Researcher: The target is the IstB domain ATP-binding protein from Aminobacterium: MTEAARSIDVLLSAYQPHALEQSRERALDYVRRLLNDPFLKQSDLYGSTVDFLAAMEQEGYCANCPGLGACKYRGLRWAVSGESLFGRQVLVAGIGNCSDREKHELQKKTEQLIKTSKIPDAMERCSFETFQTVGDPVIRTAKGLAMACVEDGSSLILGGGTGVGKTHLAIAMIQELTAKGKSAVFVPVVEILDEIRAGFDEGTAYKIQQAVKDADCVAIDDLGAQRKDKSWVDERLFSLIDARYRSGKQTIITTNACSMSQLKEMLGEHGTRIVSRLTEMAQPLFIKARDFRTRKNVQQKLPVGRNRNA

The starting design is a 63-residue minibinder: SITQIFFLEIMEWIKNKKKFDEYLEKTDIDKLSKKEKLDVEFRKAYLNYMQKRYKQHIKALLE

The two are predicted to dock like this:
Amino acid sequence: MTEAARSIDVLLSAYQPHALEQSRERALDYVRRLLNDPFLKQSDLYGSTVDFLAAMEQEGYCANCPGLGACKYRGLRWAVSGESLFGRQVLVAGIGNCSDREKHELQKKTEQLIKTSKIPDAMERCSFETFQTVGDPVIRTAKGLAMACVEDGSSLILGGGTGVGKTHLAIAMIQELTAKGKSAVFVPVVEILDEIRAGFDEGTAYKIQQAVKDADCVAIDDLGAQRKDKSWVDERLFSLIDARYRSGKQTIITTNACSMSQLKEMLGEHGTRIVSRLTEMAQPLFIKARDFRTRKNVQQKLPVGRNRNA
Amino acid sequence: SITQIFFLEIMEWIKNKKKFDEYLEKTDIDKLSKKEKLDVEFRKAYLNYMQKRYKQHIKALLE
Repeated sequence: MTEAARSIDVLLSAYQPHALEQSRERALDYVRRLLNDPFLKQSDLYGSTVDFLAAMEQEGYCANCPGLGACKYRGLRWAVSGESLFGRQVLVAGIGNCSDREKHELQKKTEQLIKTSKIPDAMERCSFETFQTVGDPVIRTAKGLAMACVEDGSSLILGGGTGVGKTHLAIAMIQELTAKGKSAVFVPVVEILDEIRAGFDEGTAYKIQQAVKDADCVAIDDLGAQRKDKSWVDERLFSLIDARYRSGKQTIITTNACSMSQLKEMLGEHGTRIVSRLTEMAQPLFIKARDFRTRKNVQQKLPVGRNRNA
Repeated sequence: SITQIFFLEIMEWIKNKKKFDEYLEKTDIDKLSKKEKLDVEFRKAYLNYMQKRYKQHIKALLE
């Protein structure tokens, strides 16, 4: 007589339909309390009773959470969630990350993204919190628009003269996006062009161009300030911008140009095509120099229009 | 115990699967209302999901 055969016989002889019914009621009572819904029925629970009982047991463990480092579940938690199946709403017990593990994974991702963002050390302090508006309504509008674009993923062109904070705002946007777990890269346009010029050497890694093409967000700083270049260099720059346009990826531009027309002139032979793409993909905001001292330079009726932080 | 509850559910699933298969053999699906067809699909999905869960649990117990 084998041990396995005897074990099966013991299990079958212990069959008690009341035990399953009692366990189902315990699981249902748990889910009713969890969701504060006393009208839930057994038919609302989709899946094995064992899975719901595991969620209930883990809730007790998690009520006295020992911290992620000492967690016997390694931050994995049974959670009850709703699903829609064939016109019915049901509840499922599934495994996912607890809030501490989710925060930890986001922190690890953010640390990696900061390393790849290419923000110069001298500009690490450029944040929305450090951006000075000093009672200037044009500058306040620019900050509000930049913050709105971080929230909704819209592309932005910041134009205007030196000293108005365009680069500060672009870096602030990059820092917020990396904190949200997005790949976001800050790149001076001259670095893009330098890599393009060097990029016909065999074995050259196209790290900057790859980042410009693939990142969730790219801030291209000082577009239009570069010297007029060879036609093929400008064609490559257009191709990178066009790739972002076609993929719908967020692009932030800073320029000293005071209008899209001026930016087109500054970009030379390919300016018409580059500006056409930028106009289709991004909100322009042109900031007048401080020597204007009035609110008259604030652009009215901005399509993103949200001038407050949510 | 959790193991006892698990095997009780398997036993019930076997009975329910048999009853459902018999129902399908006797039923002209084309004559069912839209609501009844959705119920049939839901019951199919449920039985398949439970079979997968049971196979996973059995594999874990034997290993």

How does it sit?

Modeller: It uses two helices. On the first, I2, I5 and L8 lie against the target, E9 hydrogen-bonds to target S48 and T49, and E12 pairs with target R24. On the second, F42 nestles among target Y46, L85, F86, R88 and V90, while R53 pairs with target D51. Every structure and effect on binding here is computed, not measured.

Researcher: What do the binder substitutions E9V and Y46S do together?

Modeller: Besides its hydrogen bonds, E9 touches target L20, and binder Y46 rests on the target's own Y46. This candidate scores far below the start. It has no reliable pose, so lost hydrogen bonding and aromatic packing are only plausible causes.

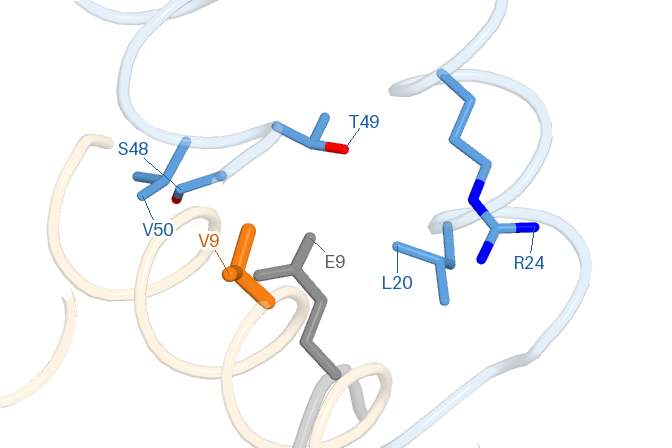
E9V near target L20, S48 and T49, with the old side chain gray, the new one orange and target residues blue. Only one of the repeated predictions is pictured each time, with dashes for its possible hydrogen bonds; some don't hold up in repeat predictions, and the text doesn't count them.

Researcher: What about F42W with H57R?

Modeller: F42 fills its pocket, while H57, further along the second helix, grazes target V50 and D51. The pair is predicted to be harmless but no help, so the start remains the incumbent. W42 keeps target L85, F86 and R88 but loses Y46 and V90, and R57 leans on target V50. Their effects could offset each other.

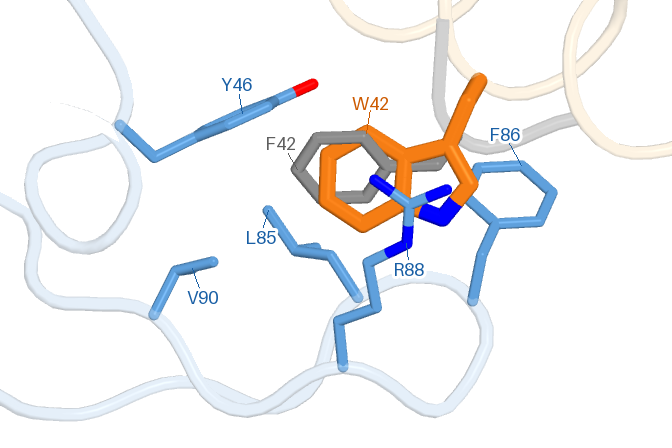
F42W among target Y46, L85, F86, R88 and V90.

Researcher: And E9N with R53A?

Modeller: E9 bonds to target S48 and T49, and R53 forms the salt bridge to target D51. The candidate scores below the incumbent and cannot be placed with confidence. Asparagine may be too short, and alanine cannot form the bridge.

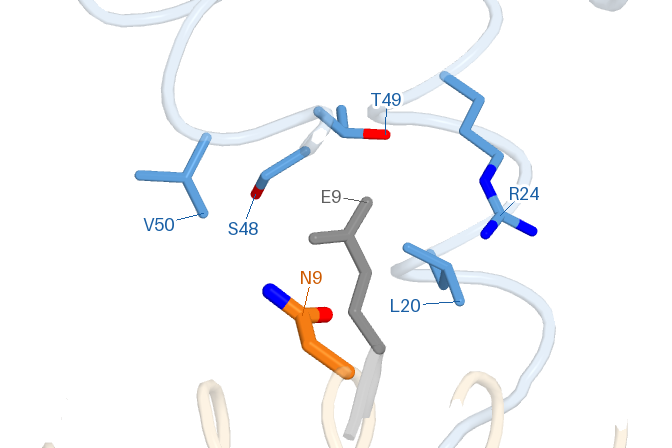
E9N, overlaid on the earlier pose, near target S48 and T49.

Researcher: How do L8Q and L38N fare?

Modeller: L8 touches target Q16 and L20, and L38, on the second helix, touches target F86. This scores level with the incumbent and is not kept. Q8 hydrogen-bonds to the target backbone at A14 and Q16, while N38 has no stable contact. New polar bonds may balance lost packing.

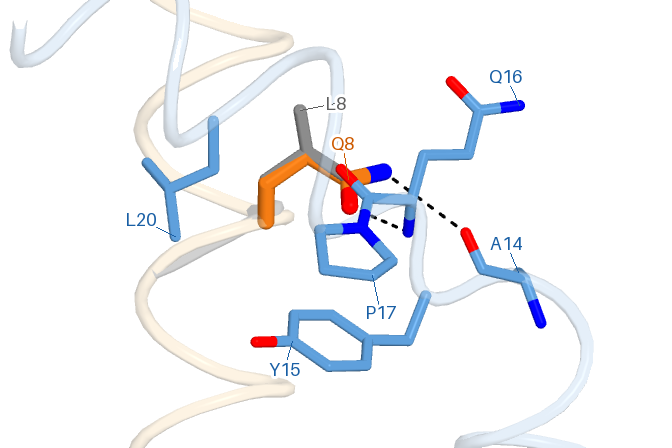
L8Q near target A14, Q16 and L20, with the old binder overlaid on the new pose.

Researcher: What happens with E12D and A45I?

Modeller: E12 pairs with target R24. A45, on the second helix, touches target F86 and bonds through its backbone to target Y46. The combination is predicted to be very harmful, and no dependable pose emerges. Aspartate may fall short of the arginine, or branched isoleucine may crowd a tight spot.

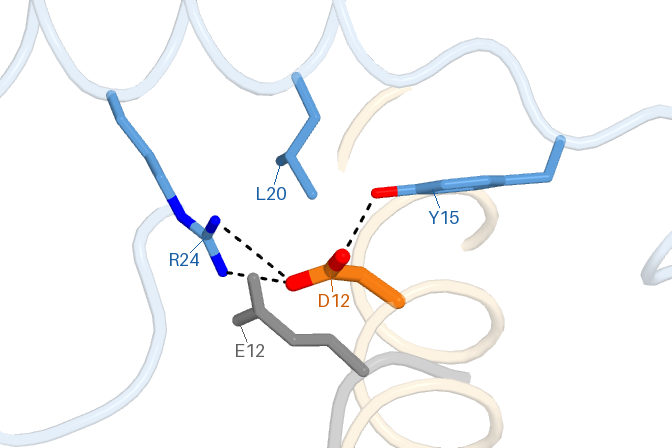
E12D beside target Y15, L20 and R24.

Researcher: And Y46Q with Y54H?

Modeller: Binder Y46 lies against target Y46, while Y54, on the same helix, has no lasting contact. The candidate scores above the start and becomes the incumbent. Q46 still touches the target tyrosine and adds a hydrogen bond from its own backbone. That may explain the gain, though H54 could contribute indirectly.

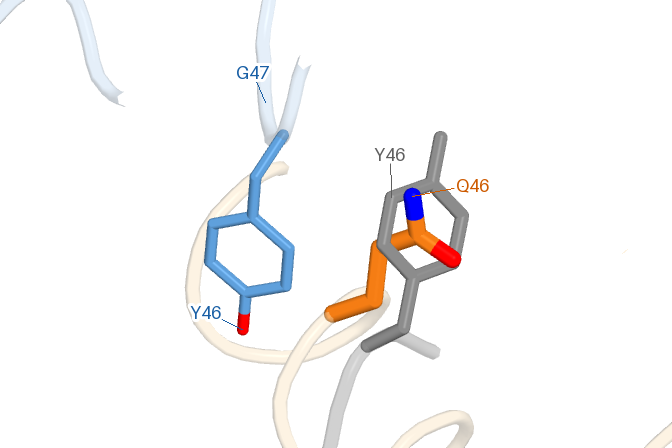
Binder Y46Q beside target Y46 and G47.

Researcher: What about adding A45S and M50L?

Modeller: A45's backbone bonds to target Y46, and M50 covers the target loop at G47 and S48. The pair is predicted to be helpful, and both carry forward. S45 keeps the backbone bond, adds a side-chain bond to that tyrosine and touches target F86. L50 covers the same loop residues. Serine seems to supply a hydroxyl with little bulk, but the credit cannot be divided.

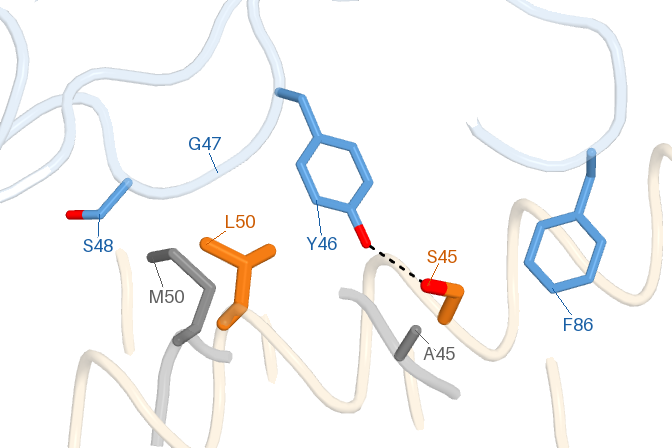
A45S and M50L against target Y46, G47, S48 and F86.

Researcher: How does I5R do?

Modeller: I5 rests on a target helix at A19, L20 and S23. The substitution scores far below the incumbent. R5 gains a hydrogen bond to target S23 and a salt bridge to E57, but leaves A19 and L20 and approaches target R26. Binder E9 also loses a bond to target T49. Lost nonpolar packing and charge repulsion probably outweigh the new bonds.

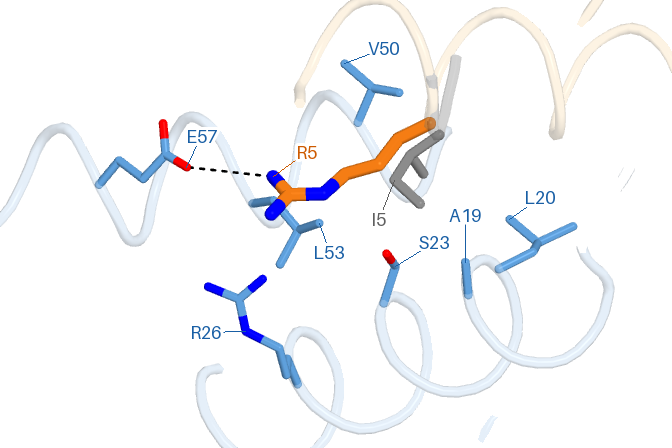
I5R among target A19, L20, S23, R26 and E57.

Researcher: And E63Q?

Modeller: E63 ends the binder chain and makes no persistent target contact. The change is predicted to be harmless, with no gain, and is left out. Q63 is equally unengaged, so this charge probably matters little.

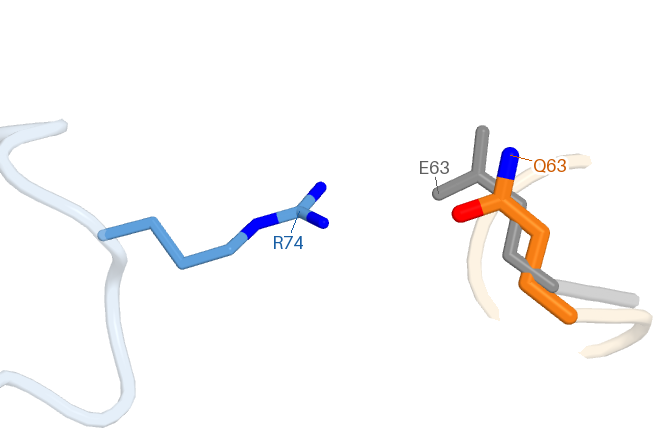
E63Q with target R74.

Researcher: What does F6L do?

Modeller: F6, on the first helix, only brushes target V50. This candidate scores above the incumbent and replaces it. L6 settles against that valine, although binder F7, M11 and E12 lose some packing. The smaller aliphatic side chain probably fits here better than a rigid ring.

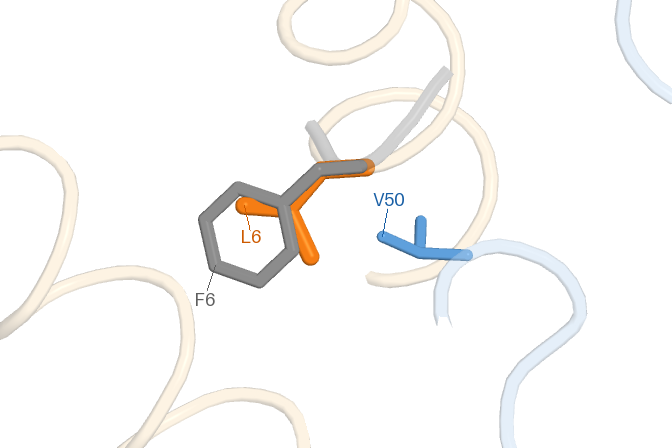
F6L beside target V50.

Researcher: What about F42W by itself?

Modeller: F42 still contacts target Y46, L85, F86, R88 and V90. Here tryptophan is predicted to be harmful. It loses L85 and F86, and binder Q46 loses its backbone bond to target Y46. In both candidates carrying it, tryptophan reaches only part of the pocket, suggesting an awkward fit. H57R or the different background may have masked that earlier.

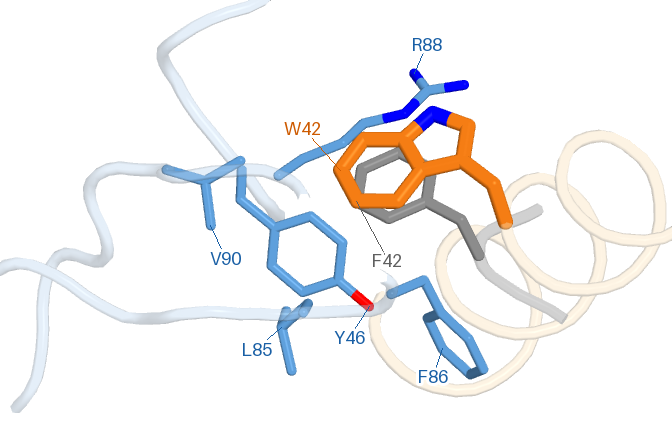
F42W with target Y46, L85, F86, R88 and V90.

Researcher: And E9D with L38F?

Modeller: E9 bonds to target S48 and T49, including the latter's backbone, and L38 lies on target F86. The result scores far below the incumbent. D9 gives up the loop for a salt bridge with target R24, and F38 hardly reaches F86. Charge without glutamate's length seems insufficient, though either substitution could be costly.

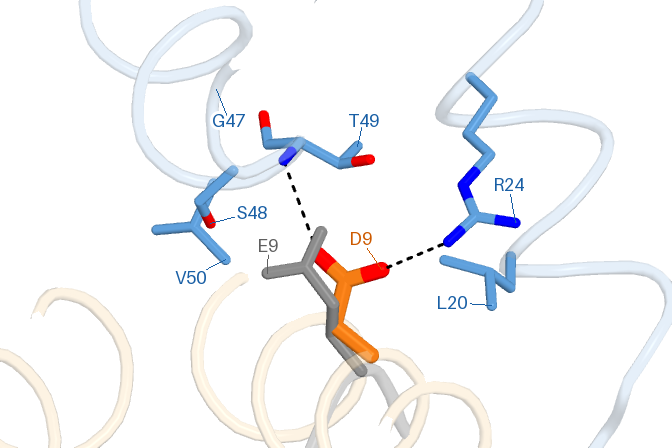
E9D near target R24, S48 and T49.

Researcher: How about E9Q with R53M?

Modeller: E9 holds that same loop, and R53 pairs with target D51. Together these are predicted to be very harmful. Q9 still bonds to target S48 and the backbone of T49 and V50, while M53 only skims target S48 and D51. The lost salt bridge is a likely cause, and a neutral amide may also hold the loop less well than a carboxylate.

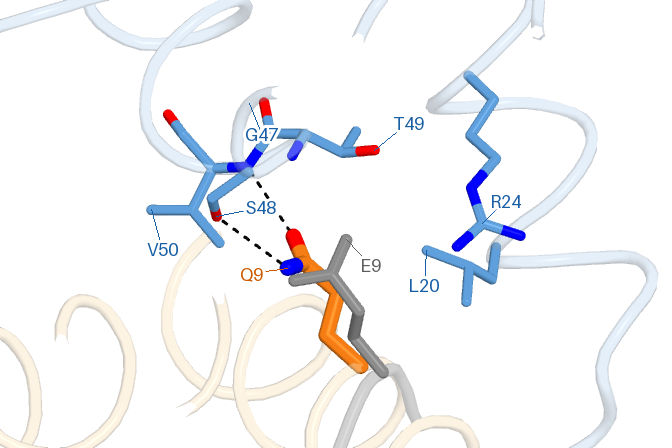
E9Q near target L20, S48, T49 and V50.

Researcher: What comes of L38Y and F42V?

Modeller: Both original residues touch target F86, and F42 spans the surrounding pocket. This candidate scores far below the incumbent. Y38 adds a hydrogen bond to the backbone of target F86, but V42 retains only F86, and binder S45 loses a bond to target Y46. Valine probably leaves too much of the pocket empty.

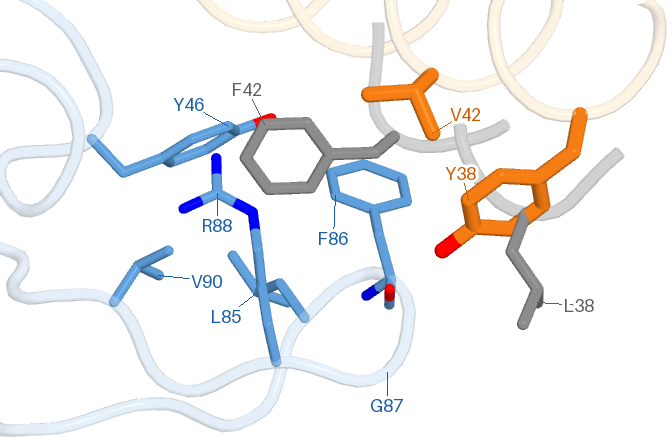
F42V and L38Y among target Y46, L85, F86, R88 and V90.

Researcher: And E9K with F42Q?

Modeller: E9 bonds to target S48 and T49, and F42 occupies the pocket beside target F86. The pair is predicted to be very harmful. With no trustworthy pose, contacts cannot say why, but reversing a charge and replacing a packed ring with an amide are both plausible costs.

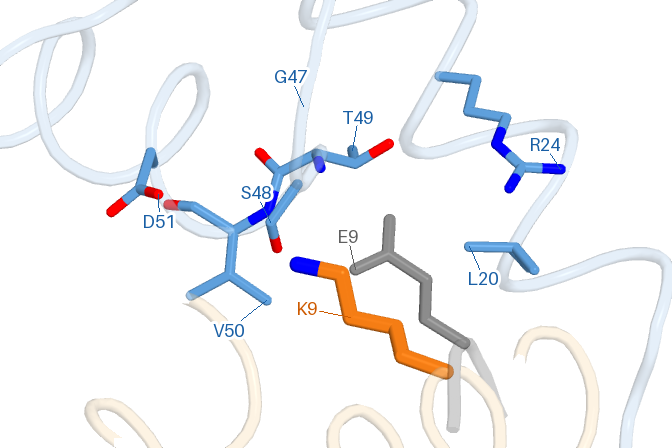
E9K, overlaid on the earlier pose, near target R24, S48 and T49.

Researcher: Which design comes out best overall?

Modeller: The one carrying F6L, A45S, Y46Q, M50L and Y54H. It scores far above the start, with a confidently predicted interface. Its sequence is: SITQILFLEIMEWIKNKKKFDEYLEKTDIDKLSKKEKLDVEFRKSQLNYLQKRHKQHIKALLE

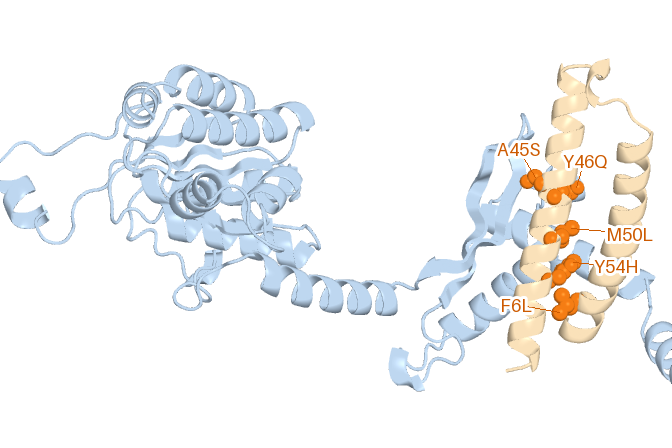
The final complex, with the target pale blue, the binder pale orange and side chains that differ from the start as orange spheres.

Researcher: So what does this target want from a binder?

Modeller: On the binder's first helix, the predictions favor aliphatic side chains at 2, 5 and 6, against target A19, L20, V50 and L53. They also favor glutamate at 9 for target S48 and T49, and probably at 12 for target R24. Every candidate replacing E9 scores lower, though each carries another substitution.

On the second helix, they favor phenylalanine in the pocket at 42 and arginine at 53 opposite target D51. Between these, small polar S45, Q46 and nonpolar L50 suit the target loop from Y46 to S48, although support for those three and R53 comes from paired changes. The predictions argue against arginine at 5, a larger ring or small side chain at 42, and possibly bulk at 45. They also disfavor gaining a hydrogen bond or salt bridge at the expense of these main contacts.